Mutating a nanobody against TusB

The starting design is a 126-residue nanobody, modelled with all three of its CDR loops resting on TusB, a sulfurtransferase complex subunit from Pseudomonadota. Every structure and outcome described here comes from computation, and none has been measured.

Target: MTLHILNTSPSDRTTFLSCRQALSDEDTLLLIEDGTYWALPLHRRELSHLSARVVVLAPDCQARGIGTDSLNEVDDAGFVALTVQHTRIVSWF

Starting nanobody: QVQLVESGGGSVQAGGSLRLSCAASGNTFSIKVMGWFRQAPGKEREGVAALYVSLLFPYYADSVKGRFTVSLDNAKNTVYLQMNSLKPEDTALYYCAAYVRSGRLTWDEPGDYDYWGQGTQVTVSA

Folding the sequences together gives this model.
Amino acid sequence: MTLHILNTSPSDRTTFLSCRQALSDEDTLLLIEDGTYWALPLHRRELSHLSARVVVLAPDCQARGIGTDSLNEVDDAGFVALTVQHTRIVSWF
Amino acid sequence: QVQLVESGGGSVQAGGSLRLSCAASGNTFSIKVMGWFRQAPGKEREGVAALYVSLLFPYYADSVKGRFTVSLDNAKNTVYLQMNSLKPEDTALYYCAAYVRSGRLTWDEPGDYDYWGQGTQVTVSA
């Protein structure tokens, strides 16, 4: 199980596509910083096609005014828990 | 375009503490992750700790969790490794490394990092 952390916005599609290609069914995708813009409604269809569980960092969504009603969200403690629960961590910048 | 200089190494008895410093200079605003690695004689370089700079979020090897703490002084562009409860098996040459690129990073893979310091020796006697 790999935790994938993506911090780049939808304007950087190349990084997103590289990350998507590396995802597996057992993996988790965590959206942080500008990566939380993928959670906007206009991008939700692209997220729904992913085989991995998608999670957003709540403070980063709050800072950007992004609603999380239909997404799994974590606070800072939940972020730490994800890093413990996964055997491997990969960051996408 | 990034230079890294480690300091703070030395000799200490088991159970003791040391604090390593890694001073960064040059294009430091490009640094996304600072990593600490170590290499004991006859062993491969291994990841010890790393800091995701924008969130100040740390990663640690299982062998050092609870004993080592990584932190950043942004004003000085310096990353610290506080090493407590030191053991003889912690004896190694300690390196800091910086990741500045766009793309994929596995925090404990030395080959993913762009810039390296010269290393500082830590020796822990029984």

Residues are numbered sequentially along each chain, without an antibody numbering scheme. The target's F93 is surrounded by the nanobody's K32, V33, Y52, Y99 and L105. CDR3 makes backbone hydrogen bonds to the target's S91 and F93, while CDR2 covers a neighbouring surface that includes the target's I32, E33, F79 and T83. Each round mutates the reference, meaning the best design so far, and is judged against it.

1. What happens when the nanobody takes Y52I and G103V together? The result is a large predicted loss. In the reference, Y52 in CDR2 hydrogen-bonds to the target's N7 and lies against its I32 and F93, while G103 in CDR3 makes a backbone hydrogen bond with that same F93. The variant cannot be placed reliably on the target. Isoleucine lacks tyrosine's ring and hydroxyl, and valine restricts a backbone that glycine leaves flexible, so either could be responsible.

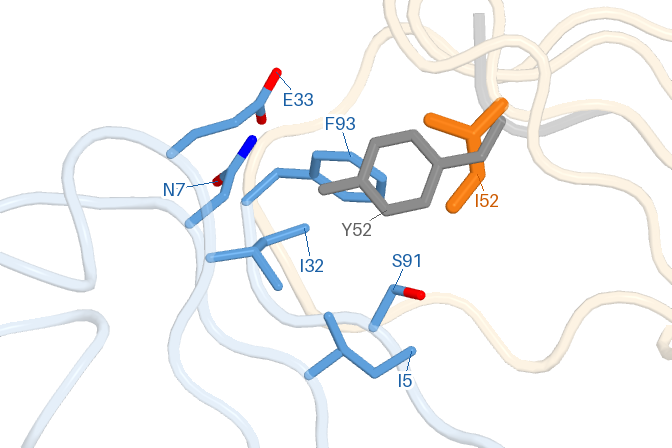
Y52I overlaid on the reference pose near the target's N7, I32, E33 and F93, with the old side chain in gray, the new one in orange and target residues in blue. Throughout, dashed lines are the polar contacts of just the one model drawn; the text goes by what most predictions agree on, which may be fewer bonds.

2. How does R104M in CDR3 fare? It is predicted to be tolerated, with essentially no change, and the reference stays. The nanobody's arginine rests on the target's V90 and W92, but brings its positive charge near the target's R88. Methionine keeps both packing partners and removes the like charge. That sounds helpful, yet the relief is evidently too small to register here.

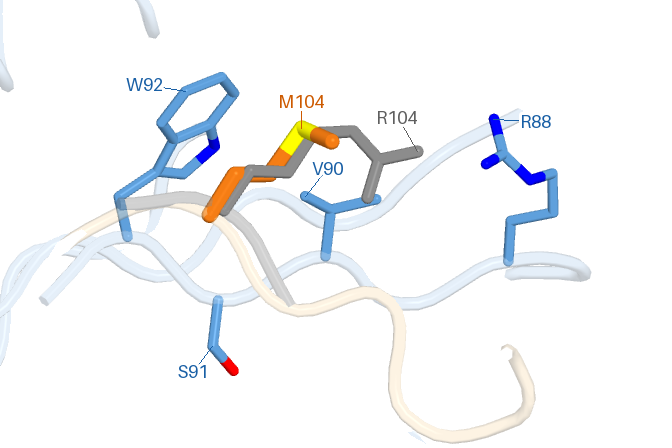
R104M beside the target's R88, V90, S91 and W92.

3. What about pairing V33W in CDR1 with L105F in CDR3? This is expected to reduce affinity sharply. Both original residues touch the target's F93, and the nanobody's L105 also shares a backbone hydrogen bond with the target's S91. No dependable pose emerges for the variant. Two larger rings may overfill the space around F93, though their effects cannot be separated.

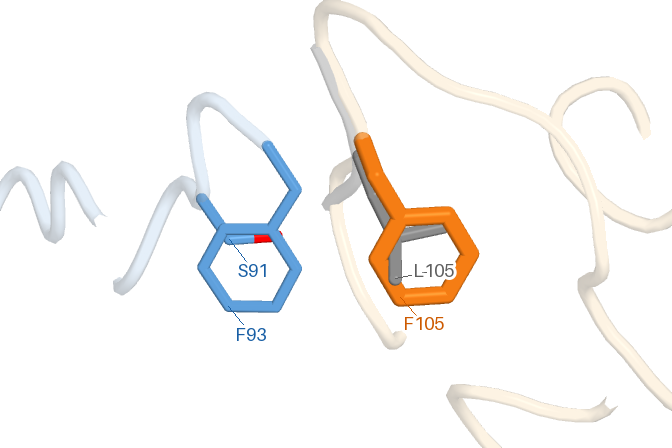
L105F with the target's S91 and F93.

4. Where does Y59V in CDR2 lead? To a predicted loss. The nanobody's tyrosine lies on the target's T83 and I89, whereas with valine the binding arrangement becomes uncertain. Valine is hydrophobic too, but is probably too short to cover the same surface.

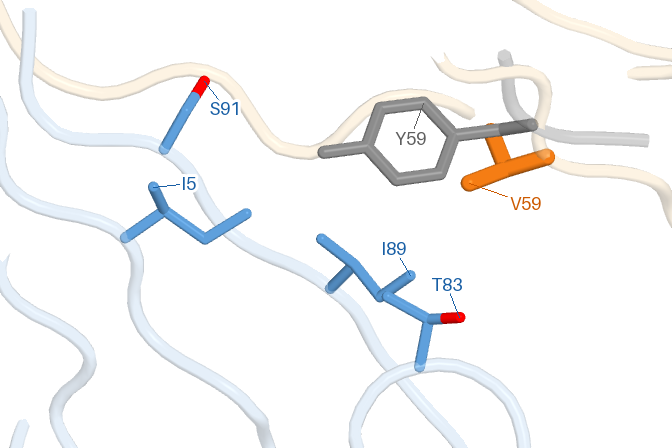
Y59V near the target's I5, T83, I89 and S91.

5. And Y59S, at the same position? This too is predicted to be damaging, and leaves no trustworthy pose. Serine has a hydroxyl, as tyrosine does, but no ring to lay against the target's T83 and I89. Since a small nonpolar residue and a small polar one both fall short, the reach and flat face of the ring seem to be what count.

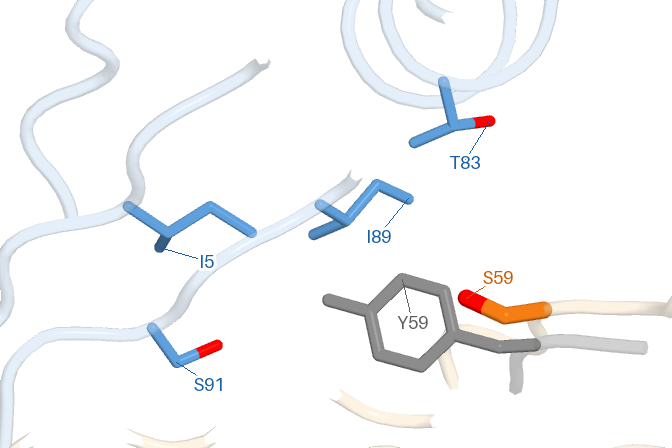
Y59S near the target's I5, T83, I89 and S91.

6. What do Y52N and Y59R do in combination? They bring a large predicted loss. CDR2 gives up one tyrosine that meets the target's N7, I32 and F93, and another that meets its T83 and I89, and the complex is no longer modelled with confidence. Asparagine can hydrogen-bond and arginine is long, but neither supplies an aromatic ring. How much each contributes to the loss is unknown.

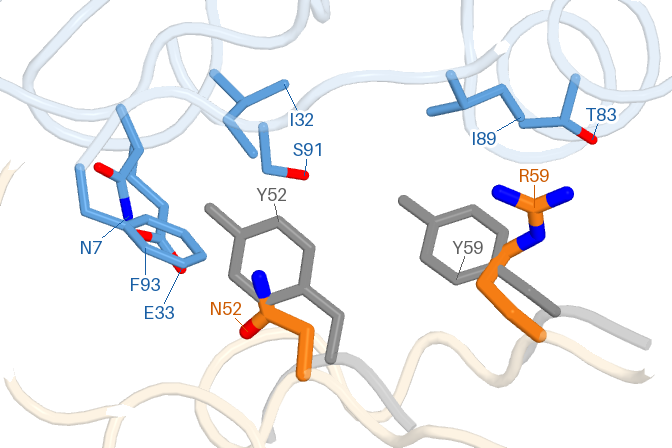
Y52N and Y59R with the target's N7, I32, T83, I89 and F93.

7. How does R104F compare with the reference? It is predicted to be severely damaging, and the variant finds no convincing position on the target. Like methionine, phenylalanine removes the charge near the target's R88, so losing that charge is an unlikely cause. Shape is more plausible: arginine and methionine can bend along the target's V90 and W92, as a broad, rigid ring may not.

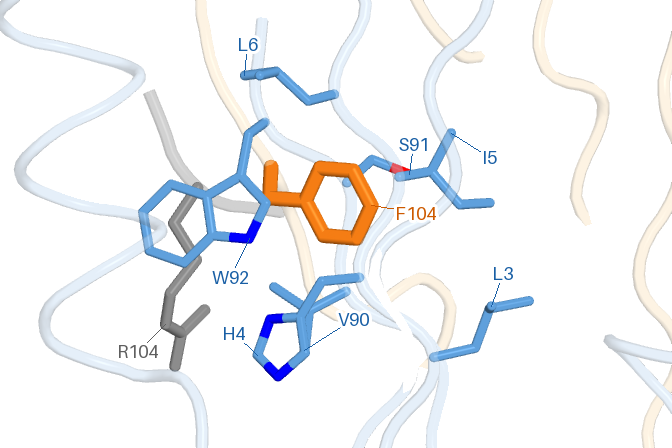
R104F overlaid on the reference pose, with the target's I5, V90, S91 and W92.

8. What follows from Y99P in CDR3? A steep predicted loss. The nanobody's Y99 packs against the target's F93, and with proline there is no reliable pose to inspect. Proline removes the aromatic ring, lacks a backbone NH and constrains the chain, so it may both strip away a contact and distort the start of the loop.

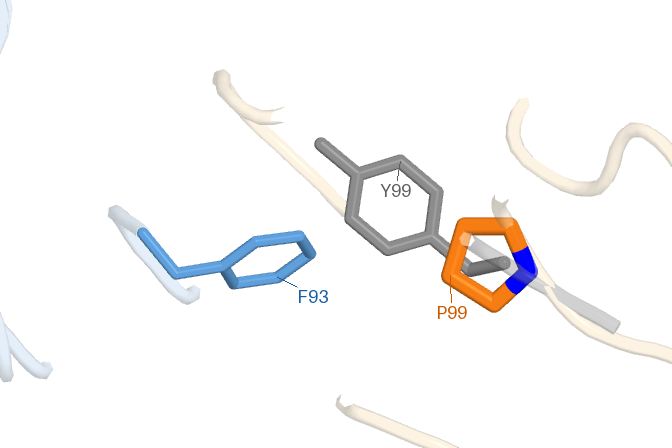
Y99P next to the target's F93.

9. What is the effect of L55W in CDR2? It is expected to reduce affinity. The nanobody's leucine sits against the target's E33 and F79, while the tryptophan variant's placement is in doubt. A bulky indole may fit poorly here, and it offers no countercharge to the glutamate.

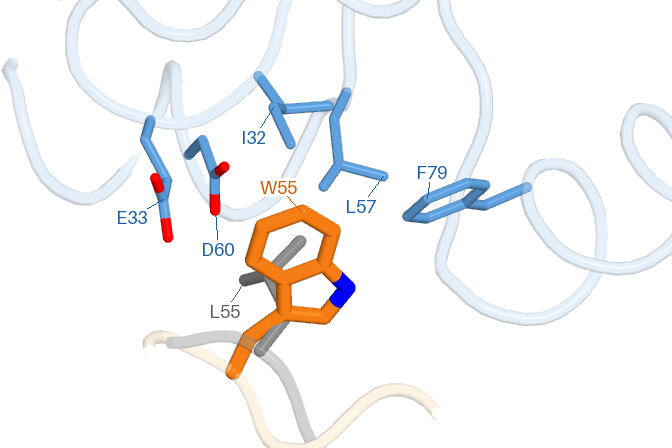
L55W among the target's I32, E33, L57, D60 and F79.

10. How does the nanobody respond to F57H, also in CDR2? With a predicted loss. Its phenylalanine contacts the target's F79, V80 and T83, a largely nonpolar patch, and histidine yields no well-defined complex. The smaller, more polar ring is probably a poorer match for that surface.

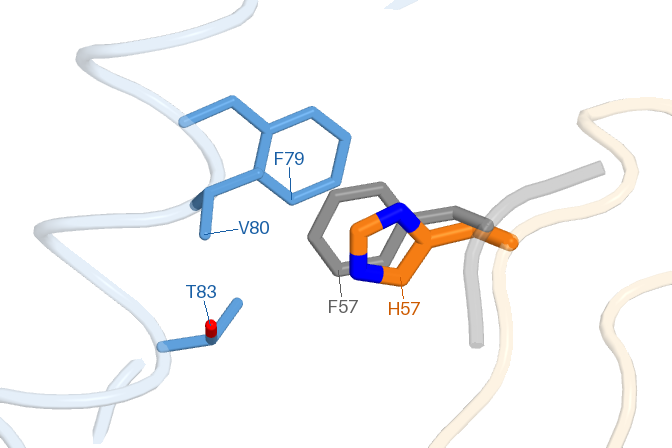
F57H beside the target's F79, V80 and T83.

11. And what of F57W? It is predicted to be advantageous, and becomes the new reference. Tryptophan keeps the contact with the target's F79, and trades its V80 and T83 for its L30, I32 and L57. Nearby, the nanobody's L55 picks up the target's I32, and the nanobody's Y59 picks up the target's F79. Taken with the histidine result, this suggests that the patch rewards a broad hydrophobic ring.

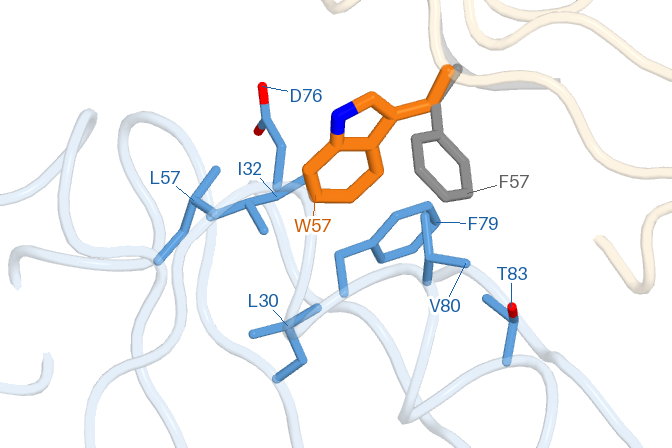
F57W with the target's L30, I32, L57, F79, V80 and T83.

12. With W57 in place, what do R104M and L105A do? Together they are expected to reduce affinity greatly, and the pose becomes unreliable. In the reference, the nanobody's R104 lies on the target's V90 and W92, and its L105 touches the target's F93 and bonds to the S91 backbone. Because R104M was tolerated in round 2, suspicion falls on L105A, although it is not tested alone. Alanine could still make the backbone bond, but would lose most of leucine's packing surface.

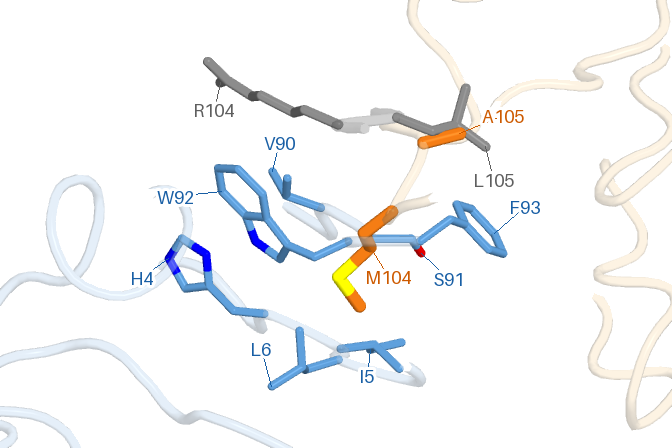
R104M and L105A overlaid on the reference pose, with the target's V90, S91, W92 and F93.

13. What does K32R in CDR1 bring? A large predicted loss. The nanobody's lysine rests against the target's F93, and the arginine variant has no credible pose. The charge is unchanged, and the contacts do not explain so strong an effect.

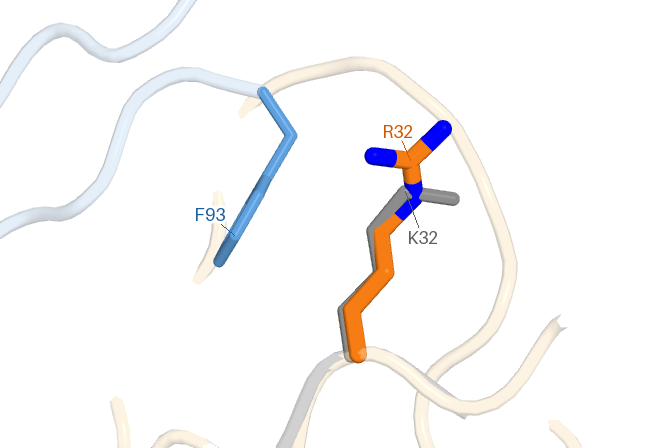
K32R next to the target's F93.

14. How does S102W in CDR3 turn out? It is predicted to be highly damaging. The nanobody's serine only grazes the target's F93, and with tryptophan the complex cannot be modelled reliably. The large ring may crowd the site or disturb the backbone bond made by the nanobody's adjacent G103. A light contact need not mean that there is room to fill.

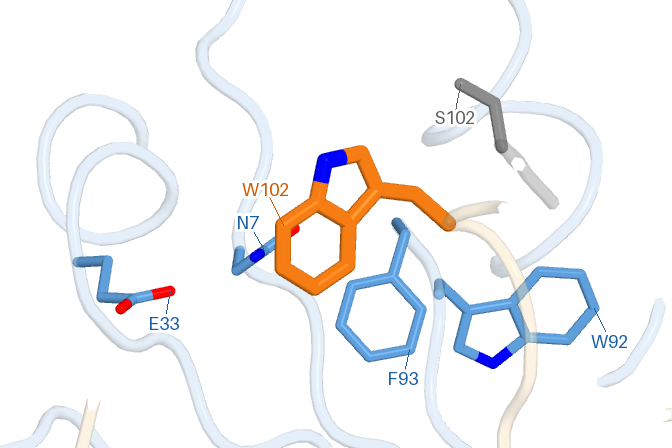
S102W overlaid on the reference pose, near the target's N7, E33, W92 and F93.

15. What happens when Y99F and R104M are made together? The pair gives a predicted gain, and both mutations pass into the reference. The nanobody's F99 still meets the target's F93, now without a hydroxyl, and its M104 still lies on the target's V90 and W92, without the like charge near R88. Elsewhere, the nanobody's L55 loosens its contact with the target's I32 and E33. A less polar CDR3 may suit this surface, but neither mutation can claim the credit: Y99F is never tried alone, and R104M was neutral by itself only before W57 arrived.

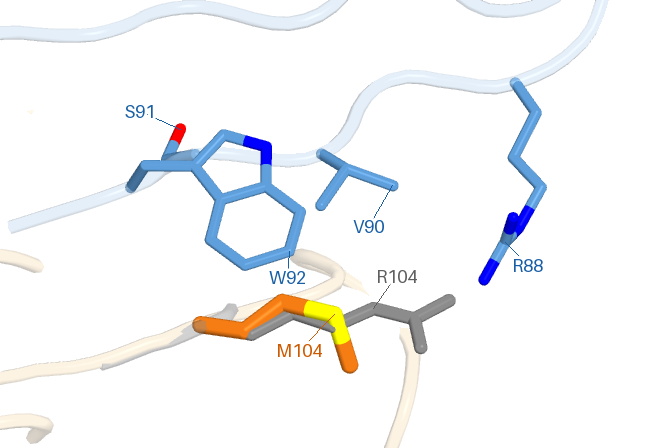
R104M, one of this round's two mutations, with the target's R88, V90, S91 and W92.

16. What does L55K do in CDR2? It is expected to enhance affinity greatly, and it is kept. By now the nanobody's leucine only brushes the target's I32, E33 and L57. Lysine lays its chain against the target's I32 and E33 and forms a salt bridge with its D60. The nanobody's T106 also gains a hydrogen bond to the target's R88, while its Y52 loses one to the target's E33 and its W57 leaves the target's L30. A slender, positive side chain probably suits this acidic spot better than leucine or the tryptophan tried earlier.

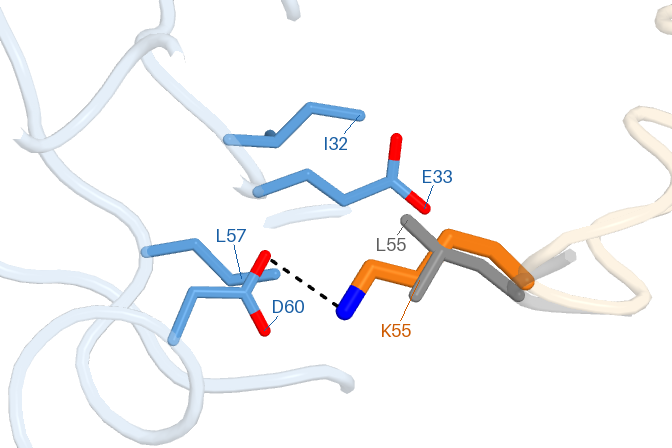
L55K with the target's I32, E33, L57 and D60.

The best design overall carries L55K, F57W, Y99F and R104M. It shows a large predicted gain over the start, and its interface is modelled with confidence.

Final nanobody: QVQLVESGGGSVQAGGSLRLSCAASGNTFSIKVMGWFRQAPGKEREGVAALYVSKLWPYYADSVKGRFTVSLDNAKNTVYLQMNSLKPEDTALYYCAAFVRSGMLTWDEPGDYDYWGQGTQVTVSA

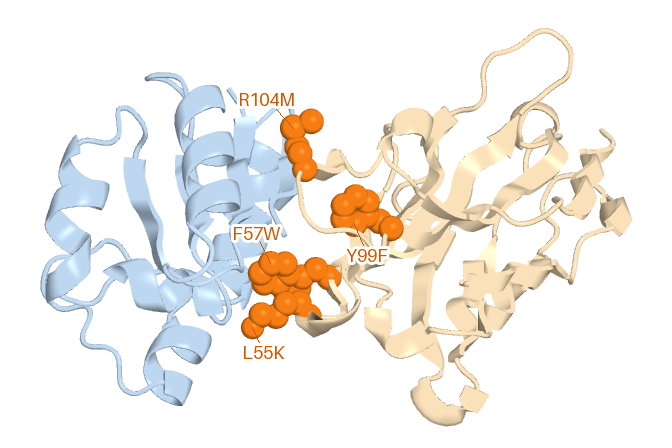
The whole final complex, with the target in pale blue, the nanobody in pale orange and the side chains that differ from the start as orange spheres.

So what does TusB want from a binder? The predictions favor a close fit around the target's F93, supplied by the nanobody's K32, V33, Y52, F99 and L105, along with backbone hydrogen bonds from G103 and L105 to the target's F93 and S91. They favor an aromatic ring at nanobody position 99 and a flexible chain such as methionine at 104, over the target's V90 and W92. In CDR2, they favor tryptophan at 57 on the target's I32, L57 and F79, tyrosine at 59 on its F79 and I89, and lysine at 55 reaching its D60. The nanobody's S54 and T106 add hydrogen bonds to the target's E33 and R88.

The same predictions argue against small residues at nanobody position 59, histidine at 57, proline at 99, arginine at 32, and bulky rings at 55, 102 or 104. Positions 33, 52, 103 and 105 are changed only in pairs, so the case for leaving them alone is less direct, but every such pair brings a large predicted loss.